# Designing a minibinder for a RING-type E3 ubiquitin transferase

The target is a RING-type E3 ubiquitin transferase from a Phycisphaerae bacterium.

Target sequence: MDAETALYAGAGSVLLSGLFYLGFRSSAKRLHTILETPTIACRDLPGLGACTVEVRGRVRSNGPLLSDLARVPCVAFECSITEHWTTRETVRDSKGNTRTVTRHHTATRYSNSARISFEVVDDSGAATVEPDGASIDLIGQDAGPAPPGSPACGVRAHHWNGRLTYEESALPVETDVYVLASVSERHTLVKSTTLGDPFIISHRSEEELIRRARWGKRIFGFLMAAALVGGTAMIGHWFDLTQN

Starting binder: SDLFRAVFEIERFLAENPDPELFLRALRNFARQFRRFVRKIVDARARHGGLSPRVRERIFAMFRRFMRMVLRFLVDEYNEAYGRDGDFEYDYDD

Backbone model:
Amino acid sequence: MDAETALYAGAGSVLLSGLFYLGFRSSAKRLHTILETPTIACRDLPGLGACTVEVRGRVRSNGPLLSDLARVPCVAFECSITEHWTTRETVRDSKGNTRTVTRHHTATRYSNSARISFEVVDDSGAATVEPDGASIDLIGQDAGPAPPGSPACGVRAHHWNGRLTYEESALPVETDVYVLASVSERHTLVKSTTLGDPFIISHRSEEELIRRARWGKRIFGFLMAAALVGGTAMIGHWFDLTQN
Amino acid sequence: SDLFRAVFEIERFLAENPDPELFLRALRNFARQFRRFVRKIVDARARHGGLSPRVRERIFAMFRRFMRMVLRFLVDEYNEAYGRDGDFEYDYDD
């Protein structure tokens, strides 16, 4: 390995380890917060100061969105329409030998997402959720071509052999949800002013969210360690090559 | 970012005990997003000073090795967590 390659790849790998550290830290904070946060009834929120809470209930809205593809009444959705097509290409190896390969291509032909304020209703009352900045777990919808009236109506393939796939996820009204959030001075559930505090809206169980956070720590931890060790070794090799 | 989203998809599938086909899709997406990310960095560097074709190829080769190591780790963790009905493998070059 030459000195220029060792330096660039090594430095890039060390910088990548820094990015992976941020992912690790985020996952560790999420795990700690989920494990330590009590579940509070909606009626008890006004008695609290600014703090992190967990609330469970059902999604309600007076003016729900309609999702772009499946037209589901919801408080949040993401959708996309992706074109897939193929080409045949001739490639050369390092010895000048050629072969023909089939290349798969994708392009986004439509993409949209939206979220609105909503209420979480439990047996004790309701709490307003301001979802800006939340990690929202959405539920997959059975989506196809958008009907007339939708912003996504009329999207077409650009290529003769192109195929469109339709993907949509939403948080429908009346879905049972988990909200991990900060309590504002108005007693609403919002993103914390503290950077890095988790804000989670999910239809998944607490146990599943814990497992996700543990996997996040393991994956980002491994990525960070591997990138740091490999990057440091390559920089050390560059240093040896340039000292003599 | 698309790379972190791809990692979050892998962690979601590992938490849900998915069938191997869905896990493979998540691994392929992660590999694709990582390759795209590396290409963006290398192309940006090329615009500002040009890397020799040899150095460019070697950088891609090194990050391909890194990705193979990462994917092997993820497959080993999947197999350990959920047992196996047969060997689960992934080839990064695909």

All structures and binding effects here are a model's predictions, not measurements.

## Step 1

Q: The starting binder is the first reference. It receives F to W at position 4, A to R at 15, E to D at 16 and F to N at 30. Binder F4 touches target G23 and F220, A15 meets R211 and R212, E16 pairs with R204 and R212, and F30 grazes L223. What is the predicted consequence for engagement?

A: Probably weaker engagement, so the reference stays. No reliable pose emerges. R15 may repel the target's arginines, though no substitution is isolated.

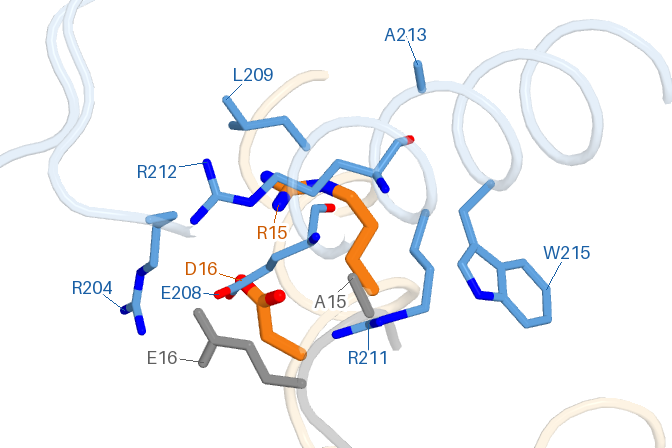
A to R at 15 and E to D at 16, overlaid on the earlier pose near target R204, R211 and R212, with old side chains gray, new ones orange and target residues blue. These views use one predicted model apiece and draw its polar contacts as dashes; the text goes by what most predictions agree on, which may be fewer bonds.

## Step 2

Q: Binder L14, in helix 1, rests on target W215. Which direction does predicted binding move with L to I at position 14?

A: Downward, and the binding arrangement becomes uncertain. Isoleucine branches nearer the backbone and may fit less well in this version of the binder.

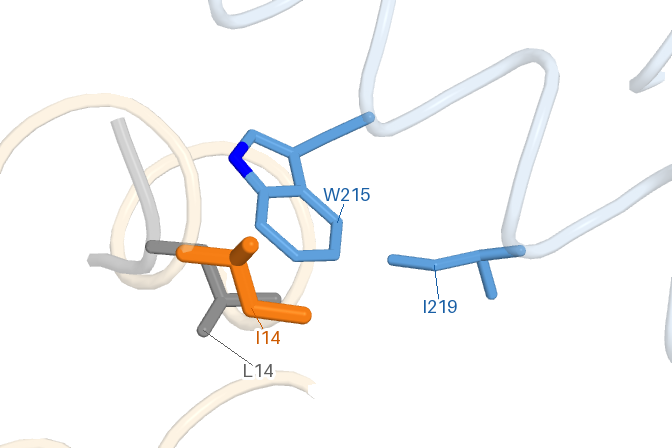
L to I at 14, overlaid on the earlier pose near target W215 and I219.

## Step 3

Q: Binder M62, in helix 3, contacts target M1 and M234. Does M to K at position 62 enhance predicted affinity?

A: No, it is diminished, and the model cannot place the binder confidently. A charge probably sits poorly between two nonpolar methionines.

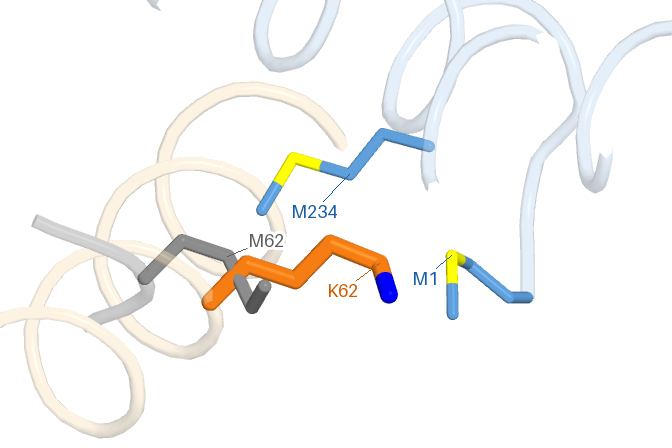
M to K at 62, with target M1 and M234.

## Step 4

Q: Binder R45 hydrogen-bonds to target Y8, and L74 touches target I219. What would you expect R to P at position 45 and L to N at 74 to do to binding?

A: Probably weaken it. No dependable complex results. Proline may disrupt helix 2, and asparagine is a polar partner for an oily surface.

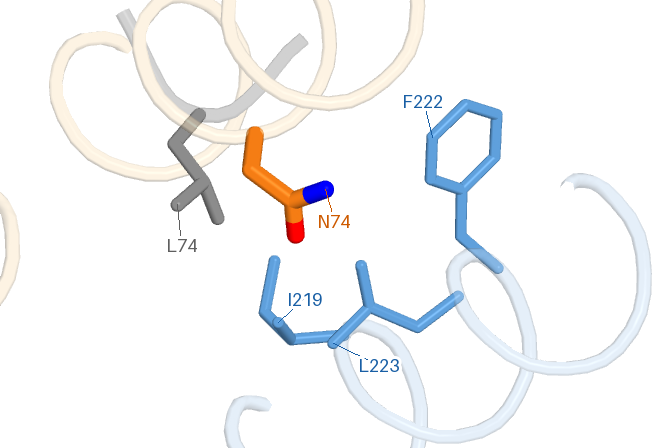
L to N at 74, with target I219, F222 and L223.

## Step 5

Q: Binder V55, in helix 3, touches only target E4. Does V to L at position 55 leave predicted binding unchanged?

A: No, it rises sharply, and this variant becomes the reference. L55 reaches target E4, T5 and Y8. Binder I59 and F63 gain target Y8 and G12, while M62 loses M234. The longer side chain probably seats helix 3 better against the target's first helix.

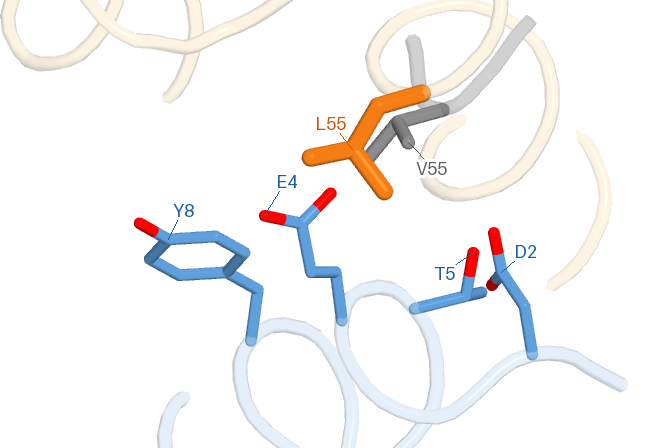
V to L at 55, with target E4, T5 and Y8.

## Step 6

Q: Binder E16 pairs with target R204 and R212, and F34 touches target L16. What predicted consequence follows from E to I at position 16 and F to Y at 34?

A: Binding becomes much weaker, with no trustworthy pose. Isoleucine cannot form salt bridges, and tyrosine brings a hydroxyl to a nonpolar contact. Either could be responsible.

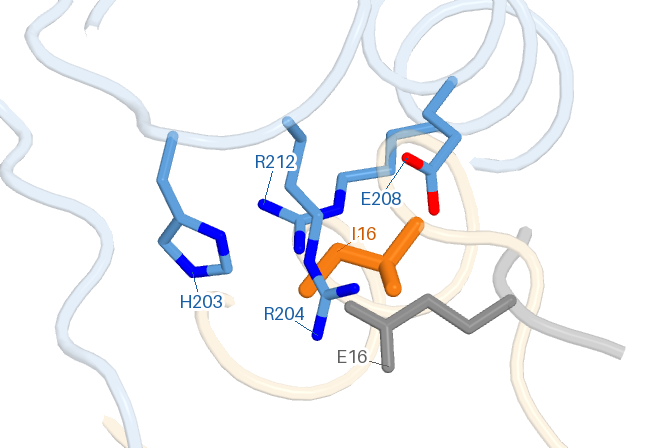
E to I at 16, overlaid on the earlier pose near target R204 and R212.

## Step 7

Q: Binder L3 brushes target F20, R12 touches R212, F66 covers F20, L223, A226 and A227, and F73 meets F222. What does the model predict for L to D at position 3, R to K at 12, F to L at 66 and F to V at 73?

A: Much weaker engagement, with the placement unresolved. Losing two aromatic rings and adding a charge plausibly undermines hydrophobic packing.

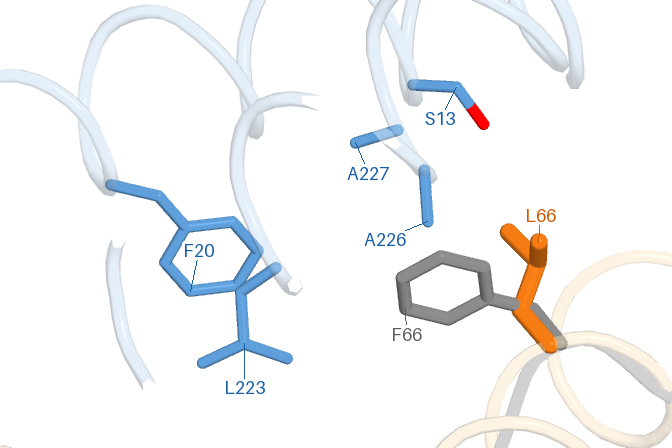
F to L at 66, overlaid on the earlier pose near target F20, L223 and A226.

## Step 8

Q: Binder R45 hydrogen-bonds to target Y8, and F73 touches target F222. Which way does predicted binding move with R to F at position 45 and F to W at 73?

A: Steeply upward, and both substitutions enter the reference. F45 lies against target Y8 and G12, W73 spans I219 and F222, and binder I41 gains target L16. Broad rings probably suit these nonpolar surfaces, but the credit cannot be divided.

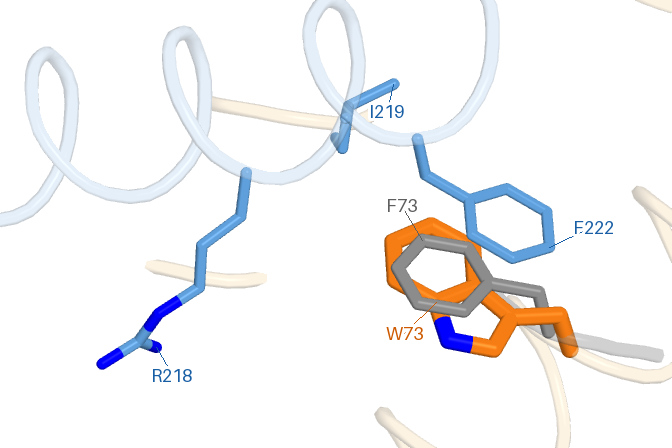
F to W at 73, with target R218, I219 and F222.

## Step 9

Q: Binder L14 touches target W215, F30 meets L223, F63 covers A9, G12, S13 and L16, and W73 spans I219 and F222. Do L to S at position 14, F to I at 30, F to Y at 63 and W to Y at 73 enhance predicted affinity?

A: No, it is greatly diminished, and no convincing pose remains. Three new hydroxyls at largely nonpolar contacts may be the cause.

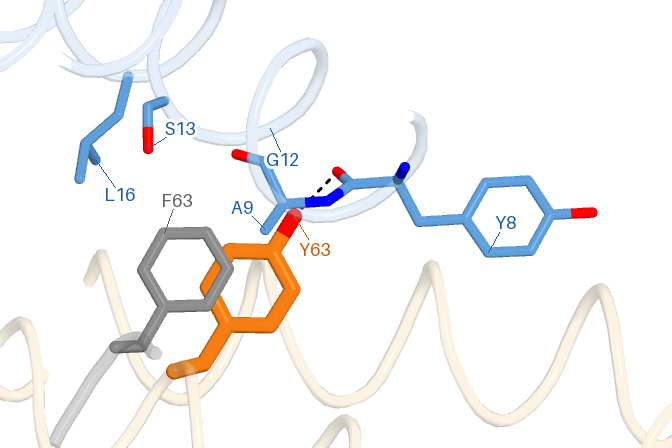
F to Y at 63, with target A9, G12, S13 and L16.

## Step 10

Q: Binder F4 touches target L19, G23 and F220, L14 meets W215, E16 pairs with R204 and R212, and I59 touches Y8. What would you expect from F to M at position 4, L to I at 14, E to D at 16 and I to V at 59?

A: Probably stronger binding, and all four enter the reference. M4 adds target L22, and V59 adds T5 and A9. D16 keeps both salt bridges while avoiding target E208, which may ease repulsion. I14 retains W215, and its poor showing alone in step 2 suggests that context matters or that the others outweigh it.

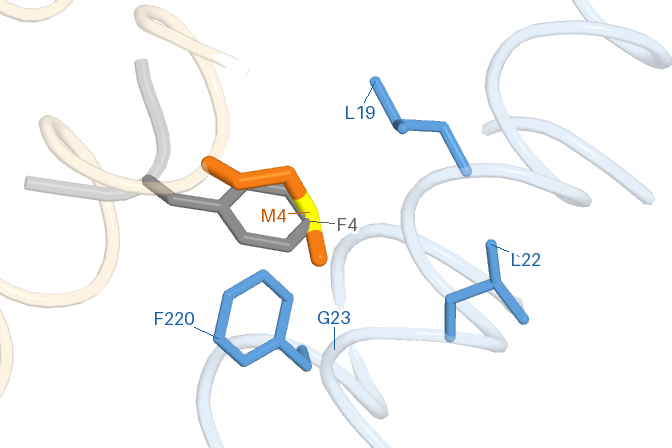
F to M at 4, with target L19, L22, G23 and F220.

## Step 11

Q: Binder F13 has no lasting target contact. A15 meets target R211, R212 and W215, D16 pairs with R204 and R212, and V59 touches T5, Y8 and A9. Do F to L at position 13, A to V at 15, D to E at 16 and V to I at 59 leave predicted binding unchanged?

A: No, it goes down. E16 keeps its salt bridges, but V15 lacks the backbone hydrogen bond to target R211, I59 retains only Y8, and binder E11 loses target R30. Extra bulk may shift the fit.

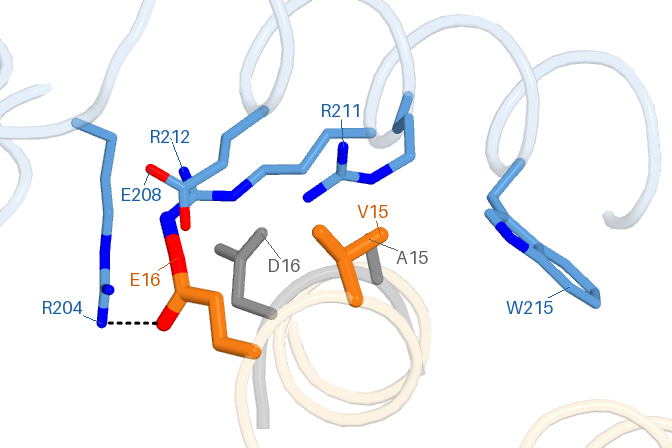
A to V at 15 and D to E at 16, with target R204, R211 and R212.

## Step 12

Q: Binder E11 pairs with target R30 and touches R212, W215 and G216. M62 meets target M1 and A9, M69 meets F222, and D85 has no regular partner. What predicted consequence follows from E to A at position 11, M to H at 62, M to F at 69 and D to R at 85?

A: Essentially none, so the reference stays. Binder A11 keeps only target W215, H62 touches A9 and M234, F69 keeps F222, and V59 loses its contacts. The contacts do not explain why these losses cost so little.

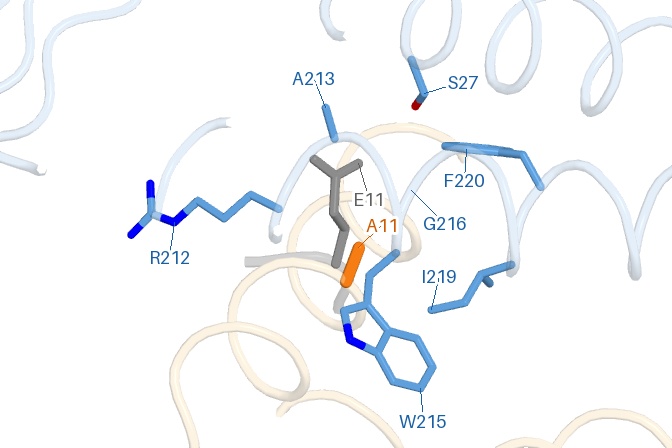
E to A at 11, with target R212, W215 and G216.

## Step 13

Q: Binder L51, in a loop, touches target Y8, and W73 covers target R218, I219 and F222. What is predicted for L to G at position 51 and W to F at 73?

A: Probably weaker engagement. G51 loses hold of the target, and F73 keeps only F222. Reduced coverage at either site could explain the decline.

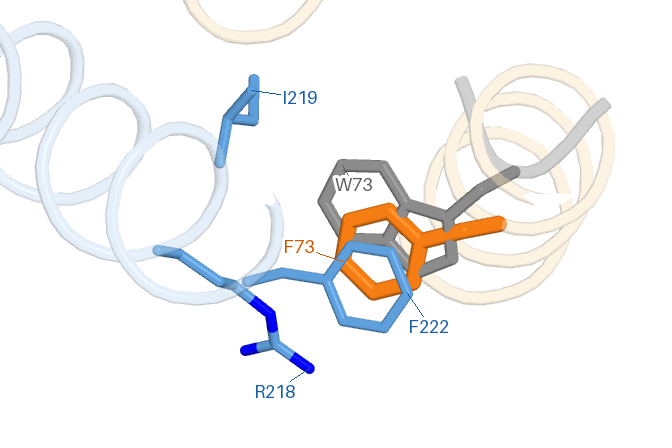
W to F at 73, with target R218, I219 and F222.

## Step 14

Q: Binder F8 touches target F220, D16 pairs with R204 and R212, L51 meets Y8, and R58 bonds to D2 and T5. Which direction does predicted binding move with F to Y at position 8, D to V at 16, L to F at 51 and R to K at 58?

A: Far downward. Binder Y8 keeps target F220, but V16 forms no salt bridges, and F51 and K58 lose steady contact. Lost polar links at both ends of the interface probably contribute.

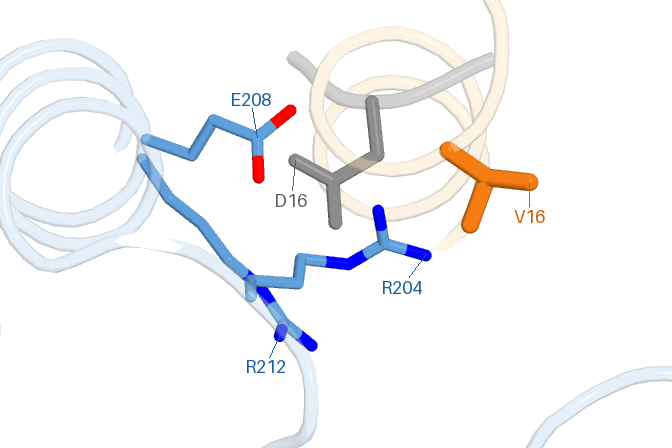
D to V at 16, with target R204, E208 and R212.

## Step 15

Q: Binder R12 touches target R212, R25 pairs with E167, F34 meets L16, and F63 covers A9, G12, S13 and L16. Do R to N at position 12, R to L at 25, F to D at 34 and F to Y at 63 enhance predicted affinity?

A: No, it falls greatly, and the pose is uncertain. Likely causes include the removed salt bridge and polar groups facing target L16.

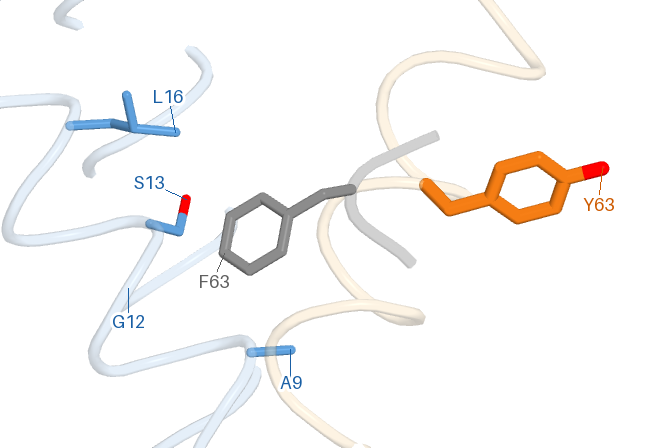
F to Y at 63, overlaid on the earlier pose near target G12, S13 and L16.

## Step 16

Q: Binder V70, in helix 3, touches target L223. What would you expect V to F at position 70 to do to binding?

A: Probably weaken it greatly. F70 reaches target I219, F222 and L223, yet binder L3, M4 and E11 lose target L19, L22 and W215, respectively. The ring may wedge helix 1 away, so more local contact need not mean a better fit.

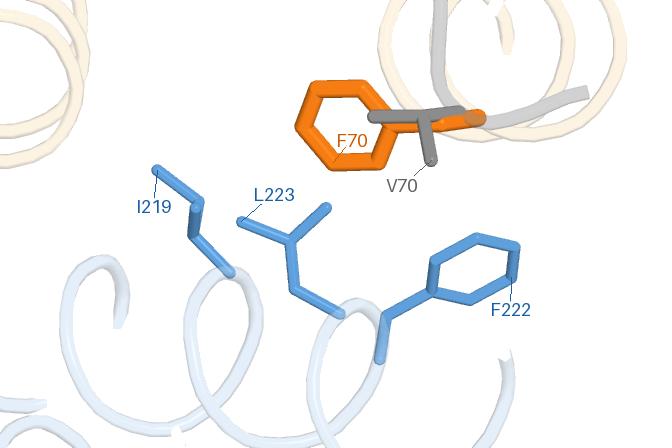
V to F at 70, with the old binder overlaid on the new pose near target I219, F222 and L223.

## The final design

The best design is the reference from step 10, which also carries the substitutions from steps 5 and 8. It has a confidently modelled interface and is predicted to bind far better than the starting binder.

Final binder: SDLMRAVFEIERFIADNPDPELFLRALRNFARQFRRFVRKIVDAFARHGGLSPRLRERVFAMFRRFMRMVLRWLVDEYNEAYGRDGDFEYDYDD

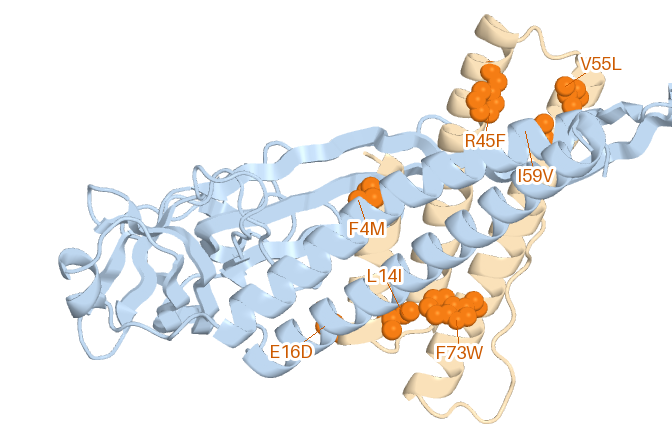
The final complex, with the target pale blue, the binder pale orange and side chains that differ from the start as orange spheres.

## What this target wants

The predictions favor broad hydrophobic coverage of the target's helices. Binder F45, L51, L55 and V59 surround target Y8, while F34, F37 and F63 cover L16. Binder L3, M4, V7 and F8 cover the patch around target L19 and F220, and F66, V70, W73 and L74 follow the helix from I219 to A227. Leucine at 55 is the one gain isolated by a single substitution.

At the edges, the predictions favor an acid at binder position 16 for target R204 and R212, and arginines at 25 and 58 for target E167 and D2, although these positions change only alongside others. They disfavor lysine at 62 and phenylalanine at 70. More tentatively, they argue against bulk at 15, proline at 45 and polar groups on the hydrophobic face.